Antibody swaps against a bacterial MoaD/ThiS family protein

A phenylalanine on a target strand, its ring covered by the antibody's light chain, is the landmark of this site. The target is a bacterial MoaD/ThiS family protein, and the binder is an antibody Fv.

Target sequence: MQIEIKLFTQLKQYLPDPALVGSSRLLEIAEPATVKDVFKKLGIPLEMPKVIMINERQGAMDDELAANDRLTIFPSVGGG

Starting design: VH: EVQLVESGGGLVQPGGSLRLSCAASGFTISLYYMSWVRQAPGKGLEWVATIDSYRGSIYYLDSVKGRFTISRDSSKNTLYLQMNSLRAEDTAVYYCAPLYHDELNYWGQGTLVTVSS VL: DIQMTQSPSSLSASVGDRVTITCKASQNIRYSFAWYQQKPGKAPKTLIYLVYLLQTGVPSRFSGSGSGTDFTLTISSLQPEDFATYFCLQSYSSSPTFGQGTKVEIK

Here is the predicted structure of the unmutated complex.
């Protein structure tokens, strides 16, 4: 299935084509897939402090993704 | 370099039509929520319409529903706003911008639409 | 409709002052919040997106904070080039709404 991913700040280094302008990419991933499966596919550290949004709503690592979802990930502030 | 260039504004009579264009370069508009935002002279910003090119969702300000149509041409990387049945209250500078969760620094320069009898 | 209420509507401050502008949403909008700056005769530009992420090219004296319904833009040391009108935006709903704006004037 295809999803849209958005990664910001230092997380942009994990985008498939990190030198391309912008934070958004289309990603092909085998279903079923969770947010955690996207982290593993892209090599994003699982334990970094972050905010996860799925279609503008708060998401979590174990949430299942559907085709055409927009997954947005960015660093949290103050995380310790 | 990212650029957004609006065009197609002008003077038009009430009830008339205009088509605005927003040519994008340096990024792919189909990966973003692309929006039109307007600003009447001396007034604040007002959202007009949004297209999510990826999922095909389209949204409008209530006062423009049925009169305005947002669209895109991915092969030209260009956003459009077809404005029909124009009213005096539609007079504004119209900007295009990727509003939602975007690191792009600038909007377009705007194009002036004047609806006057 | 989600209403965005900015405070104050205008302010005057001296160069070097700490300036705080607030925006309150009529309901929880999560992180779908941004700040924009507009100088006279110019297009708006994004300062801060996702509540606290600084847009590329924006000076580090600008910062954003808050969550849910209450959001703050802070300018730690006001500069002459910061004379502008500032707008907040919610993009949580399918009908985004801007705050009314805050005009910042340098004494």
């Amino acid at each position: 299935m295809q999803i849209e991913i958005k990664l910001f700040t230092q997380l942009k280094q994990y985008l498939p084509d990190p030198a391309l302008v912008g934070s958004s990419r289309l990603l092909e991933i085998a279903e079923p897939a969770t947010v955690k499966d996207v982290f593993k596919k892209l090599g994003i550290p699982l334990e970094m402090p972050k905010v996860i949004m799925i279609n503008e709503r708060q998401g979590a690592m174990d949430d299942e993704l559907a085709a055409n979802d927009r997954l947005t990930i960015f660093p949290s502030v103050g995380g310790g | 370099e990212v650029q957004l260039v609006e065009s197609g504004g002008g003077l038009v009579q009430p009830g008339g039509s205009l088509r605005l264009s927003c040519a994008a370069s340096g990024f792919t508009i189909s990966l973003y929520y692309m929006s039109w935002v307007r600003q009447a002279p001396g007034k604040g910003l007002e959202w007009v319409a949004t297209i999510d090119s990826y999922r095909g969702s389209i949204y409008y300000l209530d006062s423009v529903k049925g009169r305005f149509t947002i669209s895109r041409d991915s092969s030209k990387n260009t956003l459009y706003l077809q404005m029909n049945s124009l009213r005096a209250e539609d007079t504004a500078v119209y900007y295009c911008a990727p509003l939602y969760h975007d690191e792009l620094n600038y909007w377009g320069q705007g194009t002036l639409v004047t609806v006057s009898s | 409709d989600i209403q965005m209420t900015q405070s104050p509507s205008s302010l005057s401050a001296s160069v070097g002052d700490r300036v705080t502008i607030t925006c309150k949403a009529s309901q929880n909008i999560r992180y779908s919040f941004a700040w924009y700056q507009q100088k006279p005769g110019k297009a708006p530009k994004t300062l801060i997106y996702l509540v606290y992420l600084l847009q590329t090219g924006v000076p580090s004296r600008f910062s954003g904070s808050g969550s849910g319904t209450d959001f703050t833009l802070t300018i730690s040391s006001l500069q002459p080039e910061d004379f502008a009108t500032y707008f907040c935006l919610q993009s949580y709903s399918s009908s985004p709404t801007f705050g009314q704006g805050t005009k910042v004037e340098i004494k």

All structures and binding effects here are model predictions, and experiments might show otherwise. Numbering runs sequentially along each chain, not by an antibody scheme. Each mutant is built on and compared with the current lead, initially the starting design.

1. Problem: Are heavy-chain Asp52Ile and Arg55Met, with light-chain Tyr31Trp and Ser32Gly, bad news for binding? Solution: Yes, very bad news, the prediction says. In the lead, heavy-chain Asp52 and Arg55 make a salt bridge to target Arg70 and a hydrogen bond to target Asn55, respectively. Light-chain Tyr31 covers target Val51, Met53 and Phe74, while light-chain Ser32 hardly reaches the target. Losing polar partners may hurt, but the mutant cannot be placed reliably and no swap is isolated.

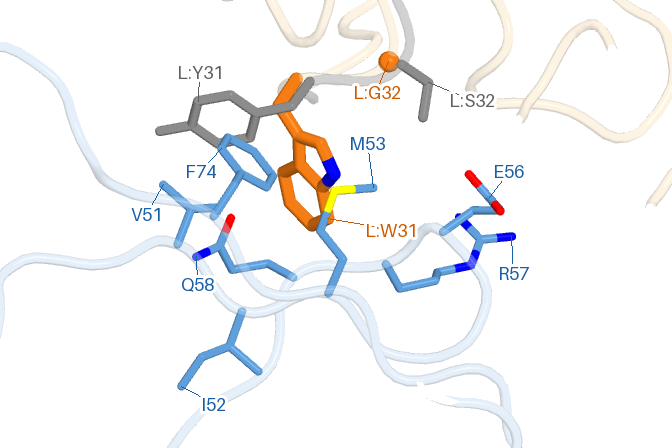
Light-chain Tyr31Trp and Ser32Gly are overlaid on the earlier pose near target Val51, Met53 and Phe74, with old side chains gray, new ones orange and target residues blue. The close-ups each come from a single predicted structure, whose polar contacts are dashed; some don't hold up in repeat predictions, and the text doesn't count them.

2. Problem: With heavy-chain Arg55Gln and light-chain Tyr31Phe, Tyr52Met and Tyr92Trp, would binding suffer? Solution: Yes, predicted binding suffers badly, and no dependable pose emerges. In the lead, light-chain Tyr52 lies against target Phe74 and Val77 and hydrogen-bonds to the Pro75 backbone, while light-chain Tyr92 bonds to target Arg57. All three tyrosine swaps remove a hydroxyl, a possible cost that cannot be separated from the heavy-chain change.

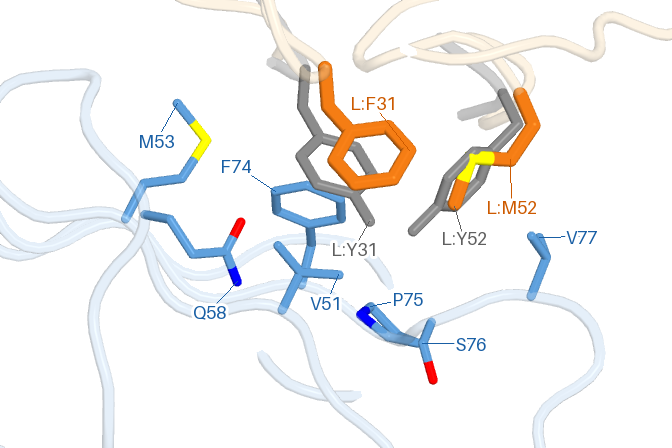
Light-chain Tyr31Phe and Tyr52Met are overlaid on the earlier pose near target Met53, Phe74, Pro75 and Val77.

3. Problem: Is heavy-chain Tyr54Gln with light-chain Leu53Trp beneficial, detrimental or neutral? Solution: Strongly detrimental in the model, which finds no trustworthy placement. Heavy-chain Tyr54 in CDR-H2 normally rests on target Ile3, Glu4, Leu26 and Asn68 and bonds to the Gln2 backbone. Light-chain Leu53 fits against target Phe8, Thr9 and Phe74. Glutamine gives up a broad ring and tryptophan may crowd a snug spot; either could be responsible.

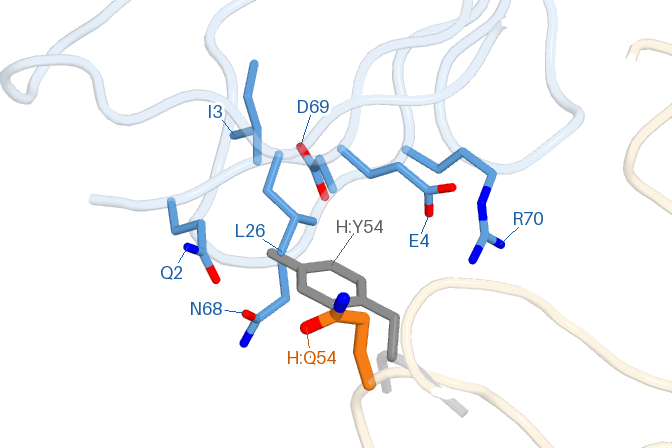
Heavy-chain Tyr54Gln is overlaid on the earlier pose near target Gln2, Glu4, Leu26 and Asn68.

4. Problem: Suppose heavy-chain Tyr54Pro and light-chain Leu50Ile are swapped in. Is that an upgrade? Solution: No, a steep predicted downgrade, with the pose unresolved. Proline removes the ring from target Glu4 and Leu26 and constrains the backbone. Isoleucine branches closer to the backbone than leucine, which may spoil the fit of light-chain position 50 against target Phe8 and Phe74.

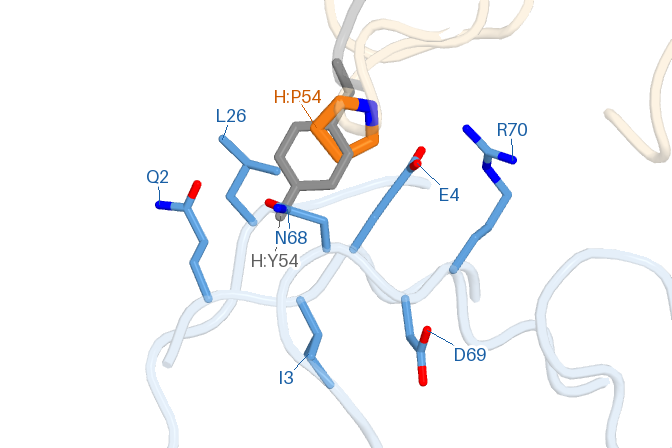
Heavy-chain Tyr54Pro is shown with target Gln2, Glu4, Leu26 and Asn68.

5. Problem: A binder must at least match the current lead. Does heavy-chain His101Pro with Glu103Asp clear that bar? Solution: Yes, it is predicted to surpass it and becomes the current lead. In CDR-H3, heavy-chain His101 hydrogen-bonds to target Glu56, whereas its proline replacement bonds through the backbone to target Lys6. The shorter heavy-chain Asp103 keeps the salt bridge to target Lys12 and the bond to Ser23, and adds contact with Phe8. A stiffer, closer-fitting loop is a plausible cause, though the swaps share the credit.

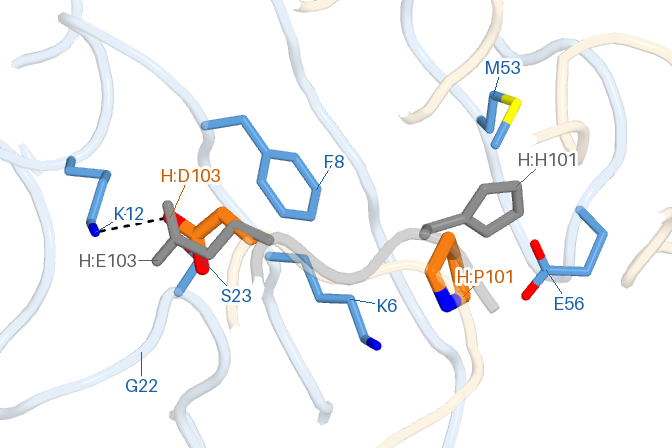
Heavy-chain His101Pro and Glu103Asp are shown with target Lys6, Phe8, Lys12, Ser23 and Glu56.

6. Problem: Statement: heavy-chain Asp103Thr would impair recognition of the target. True? Solution: True, modelled recognition is severely impaired, and no convincing pose remains. Aspartate here, like the original glutamate, pairs with Lys12 on a target helix and bonds to target Ser23. Threonine can hydrogen-bond but has no charge, so this lone swap suggests that the salt bridge matters.

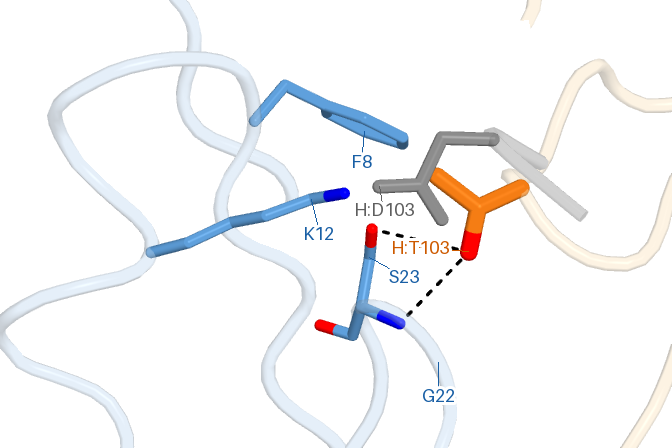
Heavy-chain Asp103Thr is shown with target Phe8, Lys12, Gly22 and Ser23.

7. Problem: Is light-chain Arg30His bad news for binding? Solution: No, it is good news for predicted binding, and the mutant takes over as the current lead. The CDR-L1 arginine only grazes target Glu56. Histidine settles against target Arg57 and hydrogen-bonds to the Gln58 backbone, and light-chain Tyr92 also closes onto that arginine. A compact, mostly neutral ring probably suits this positively charged neighbor better than another arginine does.

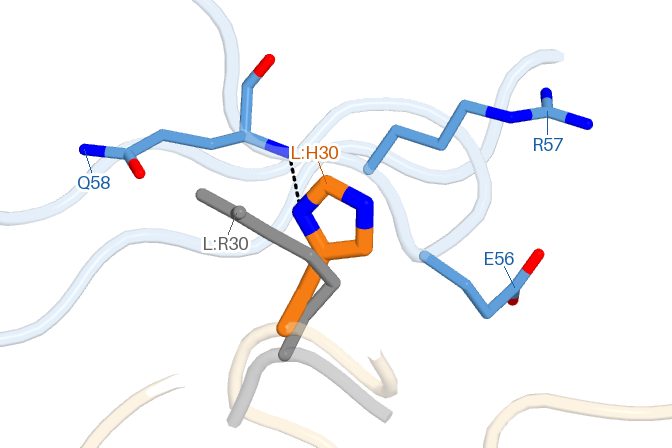
Light-chain Arg30His is shown with target Glu56, Arg57 and Gln58.

8. Problem: If heavy-chain Tyr54Phe and Tyr106Asp were made, would binding suffer? Solution: No, computed binding holds about steady, and the current lead stays. Phenylalanine loses the hydrogen bond to the target Gln2 backbone but still covers target Glu4, Leu26 and Asn68, suggesting that the ring matters more than the hydroxyl. Heavy-chain position 106 makes no lasting target contact in either form.

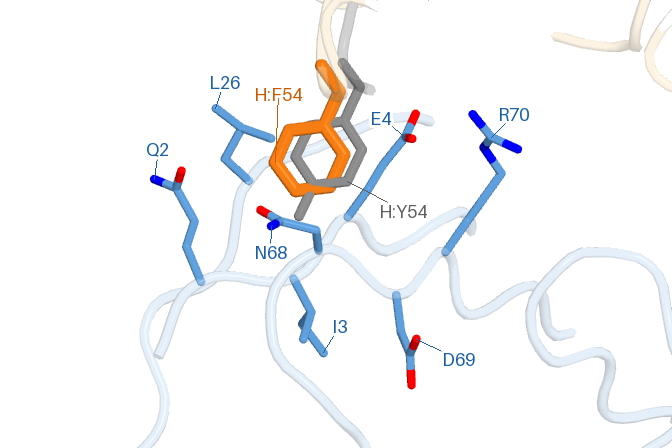
Heavy-chain Tyr54Phe is shown with target Gln2, Ile3, Glu4, Leu26 and Asn68.

9. Problem: Choose one label for heavy-chain Tyr32Leu, Tyr33His and Tyr54Phe with light-chain Tyr49Lys: beneficial, detrimental or neutral. Solution: Beneficial, as predicted, so all four swaps enter the current lead. Heavy-chain His33 hydrogen-bonds to target Arg70, which the tyrosine no longer holds, while heavy-chain Leu32 gives up contact with target Ser24. Heavy-chain Phe54 stays on target Glu4 and Leu26, and light-chain Lys49 still touches target Phe8. Heavy-chain Ser53 gains a bond to target Glu4, and heavy-chain Arg55 switches from target Asn55 to Asn68. This rearranged polar network may explain the gain, but no single swap can claim it.

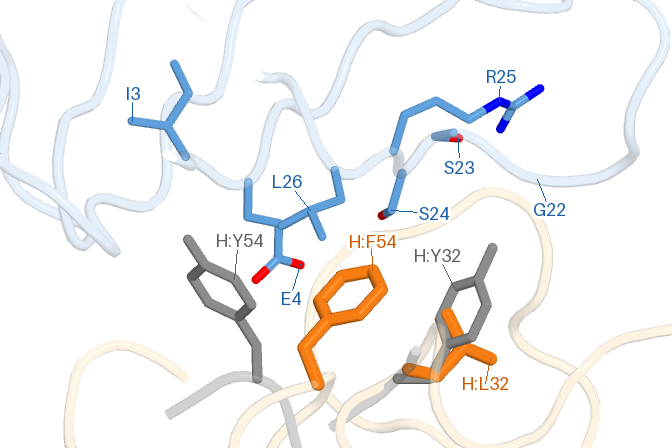
Heavy-chain Tyr54Phe and Tyr32Leu are shown with target Glu4, Ser24 and Leu26.

10. Problem: Would swapping in heavy-chain Asp102Asn and light-chain Tyr92His be an upgrade? Solution: No, the model expects a large downgrade. Heavy-chain Asp102 nestles against target Gly22 and Ser23, hydrogen-bonding to the Ser23 and Ser24 backbone and the Ser24 side chain. Asparagine loses these bonds and only brushes the target, perhaps because an amide accepts them less well than a carboxylate. Light-chain His92 stays against target Arg57 but trades its bond there for one to the Glu56 backbone, which may also contribute.

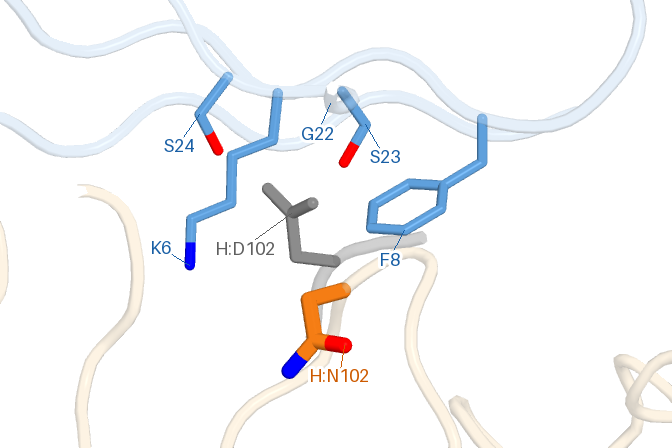
Heavy-chain Asp102Asn is shown with target Phe8, Gly22, Ser23 and Ser24.

11. Problem: Is the mutant with heavy-chain Asp102Glu and Leu104Pro at least as good as the current lead? Solution: No, it falls far short in the prediction. The longer glutamate gains a salt bridge to target Lys6, but approaches the like-charged Glu4 and loses the bonds to Ser24. Heavy-chain Pro104 keeps the leucine's contact with target Val21 but not Gly22, and heavy-chain Pro101 loses its bond to target Lys6. The new salt bridge apparently cannot offset the disturbed loop.

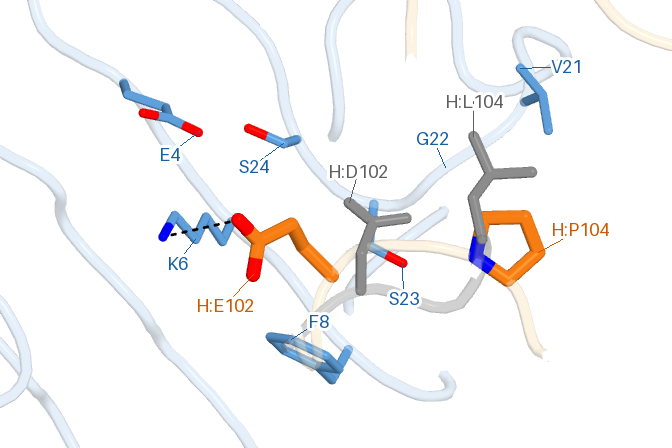
Heavy-chain Asp102Glu and Leu104Pro are shown with target Glu4, Lys6, Val21, Ser23 and Ser24.

12. Problem: Statement: heavy-chain Pro101Glu would impair recognition. True? Solution: True, predicted recognition drops sharply. Proline bonds through its backbone to target Lys6 and leans on Phe8. Glutamate bonds to target Ser23 instead, the pose shifts, and heavy-chain Asp102 loses its grip on the backbone of target Ser23 and Ser24. Proline probably helps hold the neighboring aspartate in place.

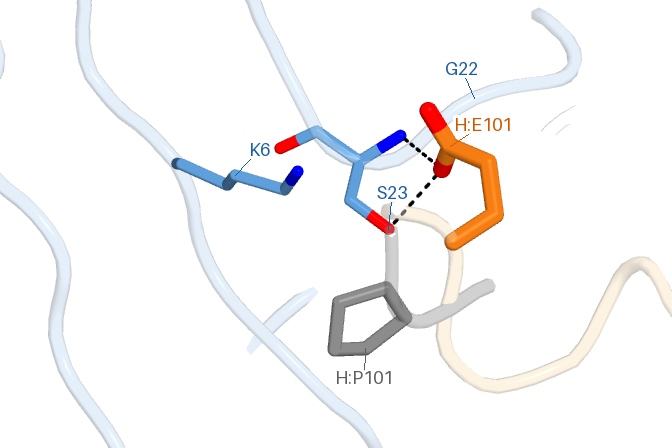
Heavy-chain Pro101Glu is shown with target Lys6, Gly22 and Ser23, the old binder overlaid on the new pose.

13. Problem: Are heavy-chain Leu31Asn and light-chain Leu53Ser bad news for binding? Solution: Yes, the computed loss is large. Heavy-chain position 31 only skims the target before and after. Light-chain Ser53, however, loses the leucine's contacts with target Phe8, Thr9 and Phe74, and light-chain Lys49 also leaves that first phenylalanine. Uncovering this hydrophobic patch is the likelier cause, though it is not tested alone.

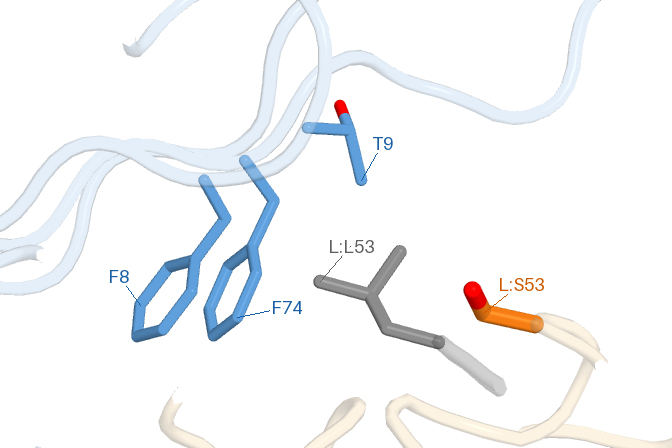
Light-chain Leu53Ser is shown with target Phe8, Thr9 and Phe74.

14. Problem: If heavy-chain Asp102Leu and light-chain Tyr92Trp were made, would binding suffer? Solution: Yes, it is expected to suffer greatly, and the pose becomes uncertain. Leucine's side chain cannot reproduce the aspartate's hydrogen bonds to target Ser23 and Ser24. Tryptophan lacks the hydroxyl of a tyrosine that bonds to target Arg57, so either swap might be costly.

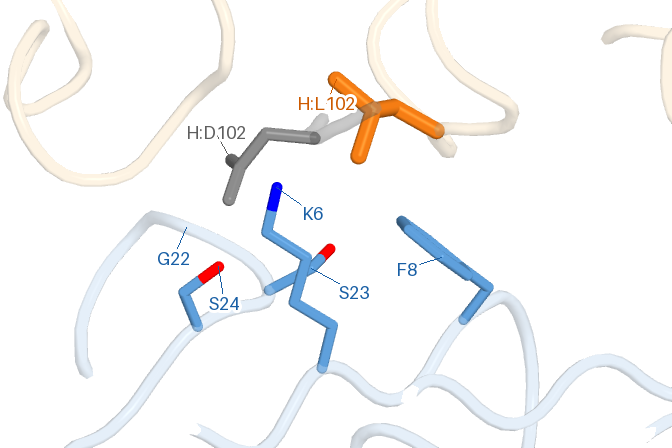
Heavy-chain Asp102Leu is shown with target Lys6, Phe8, Ser23 and Ser24.

15. Problem: Is heavy-chain Asp102Leu alone beneficial, detrimental or neutral? Solution: Heavily detrimental by prediction, again without a credible pose. This swap is thus enough for a large loss even with light-chain Tyr92 intact. Together with the asparagine and glutamate mutants, it suggests that the loop around target Ser23 needs both aspartate's charge and its short reach.

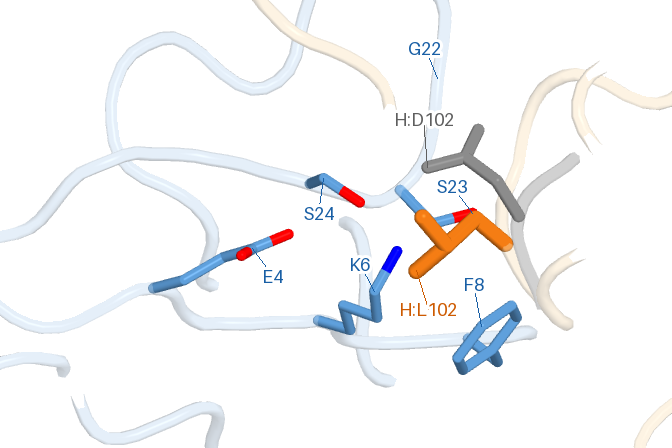
Heavy-chain Asp102Leu is overlaid on the earlier pose near target Gly22, Ser23 and Ser24.

The best design overall is mutant 9, predicted to bind far better than the start, with a confidently modelled interface. It carries heavy-chain Tyr32Leu, Tyr33His, Tyr54Phe, His101Pro and Glu103Asp, plus light-chain Arg30His and Tyr49Lys.

Final design: VH: EVQLVESGGGLVQPGGSLRLSCAASGFTISLLHMSWVRQAPGKGLEWVATIDSFRGSIYYLDSVKGRFTISRDSSKNTLYLQMNSLRAEDTAVYYCAPLYPDDLNYWGQGTLVTVSS VL: DIQMTQSPSSLSASVGDRVTITCKASQNIHYSFAWYQQKPGKAPKTLIKLVYLLQTGVPSRFSGSGSGTDFTLTISSLQPEDFATYFCLQSYSSSPTFGQGTKVEIK

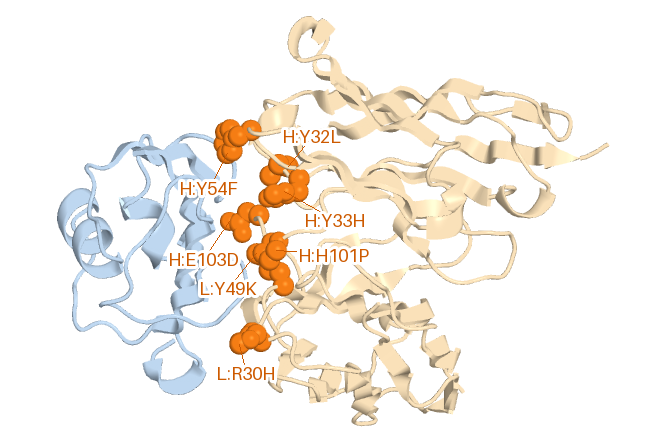
The whole final complex shows the target in pale blue and the binder in pale orange, with side chains that differ from the start as orange spheres.

The predictions favor a precisely shaped CDR-H3: heavy-chain Pro101 beside target Lys6 and Phe8, heavy-chain Asp102 against target Ser23 and Ser24, and an acid at heavy-chain 103 for target Lys12. They also favor hydrophobic cover over target Phe8 and Phe74, supplied by light-chain Leu50 and Leu53 with Tyr31 and Tyr52 alongside, although these positions change only in combined mutants. At the edges, they favor an aromatic ring at heavy-chain 54, histidine at light-chain 30 by target Arg57, and hydrogen-bonding partners for target Glu4, Asn68 and Arg70. The clearest things to avoid are glutamate at heavy-chain 101, leucine at 102 and threonine at 103. Less certainly, the predictions also disfavor asparagine or glutamate at heavy-chain 102, and much smaller or bulkier side chains at light-chain 53.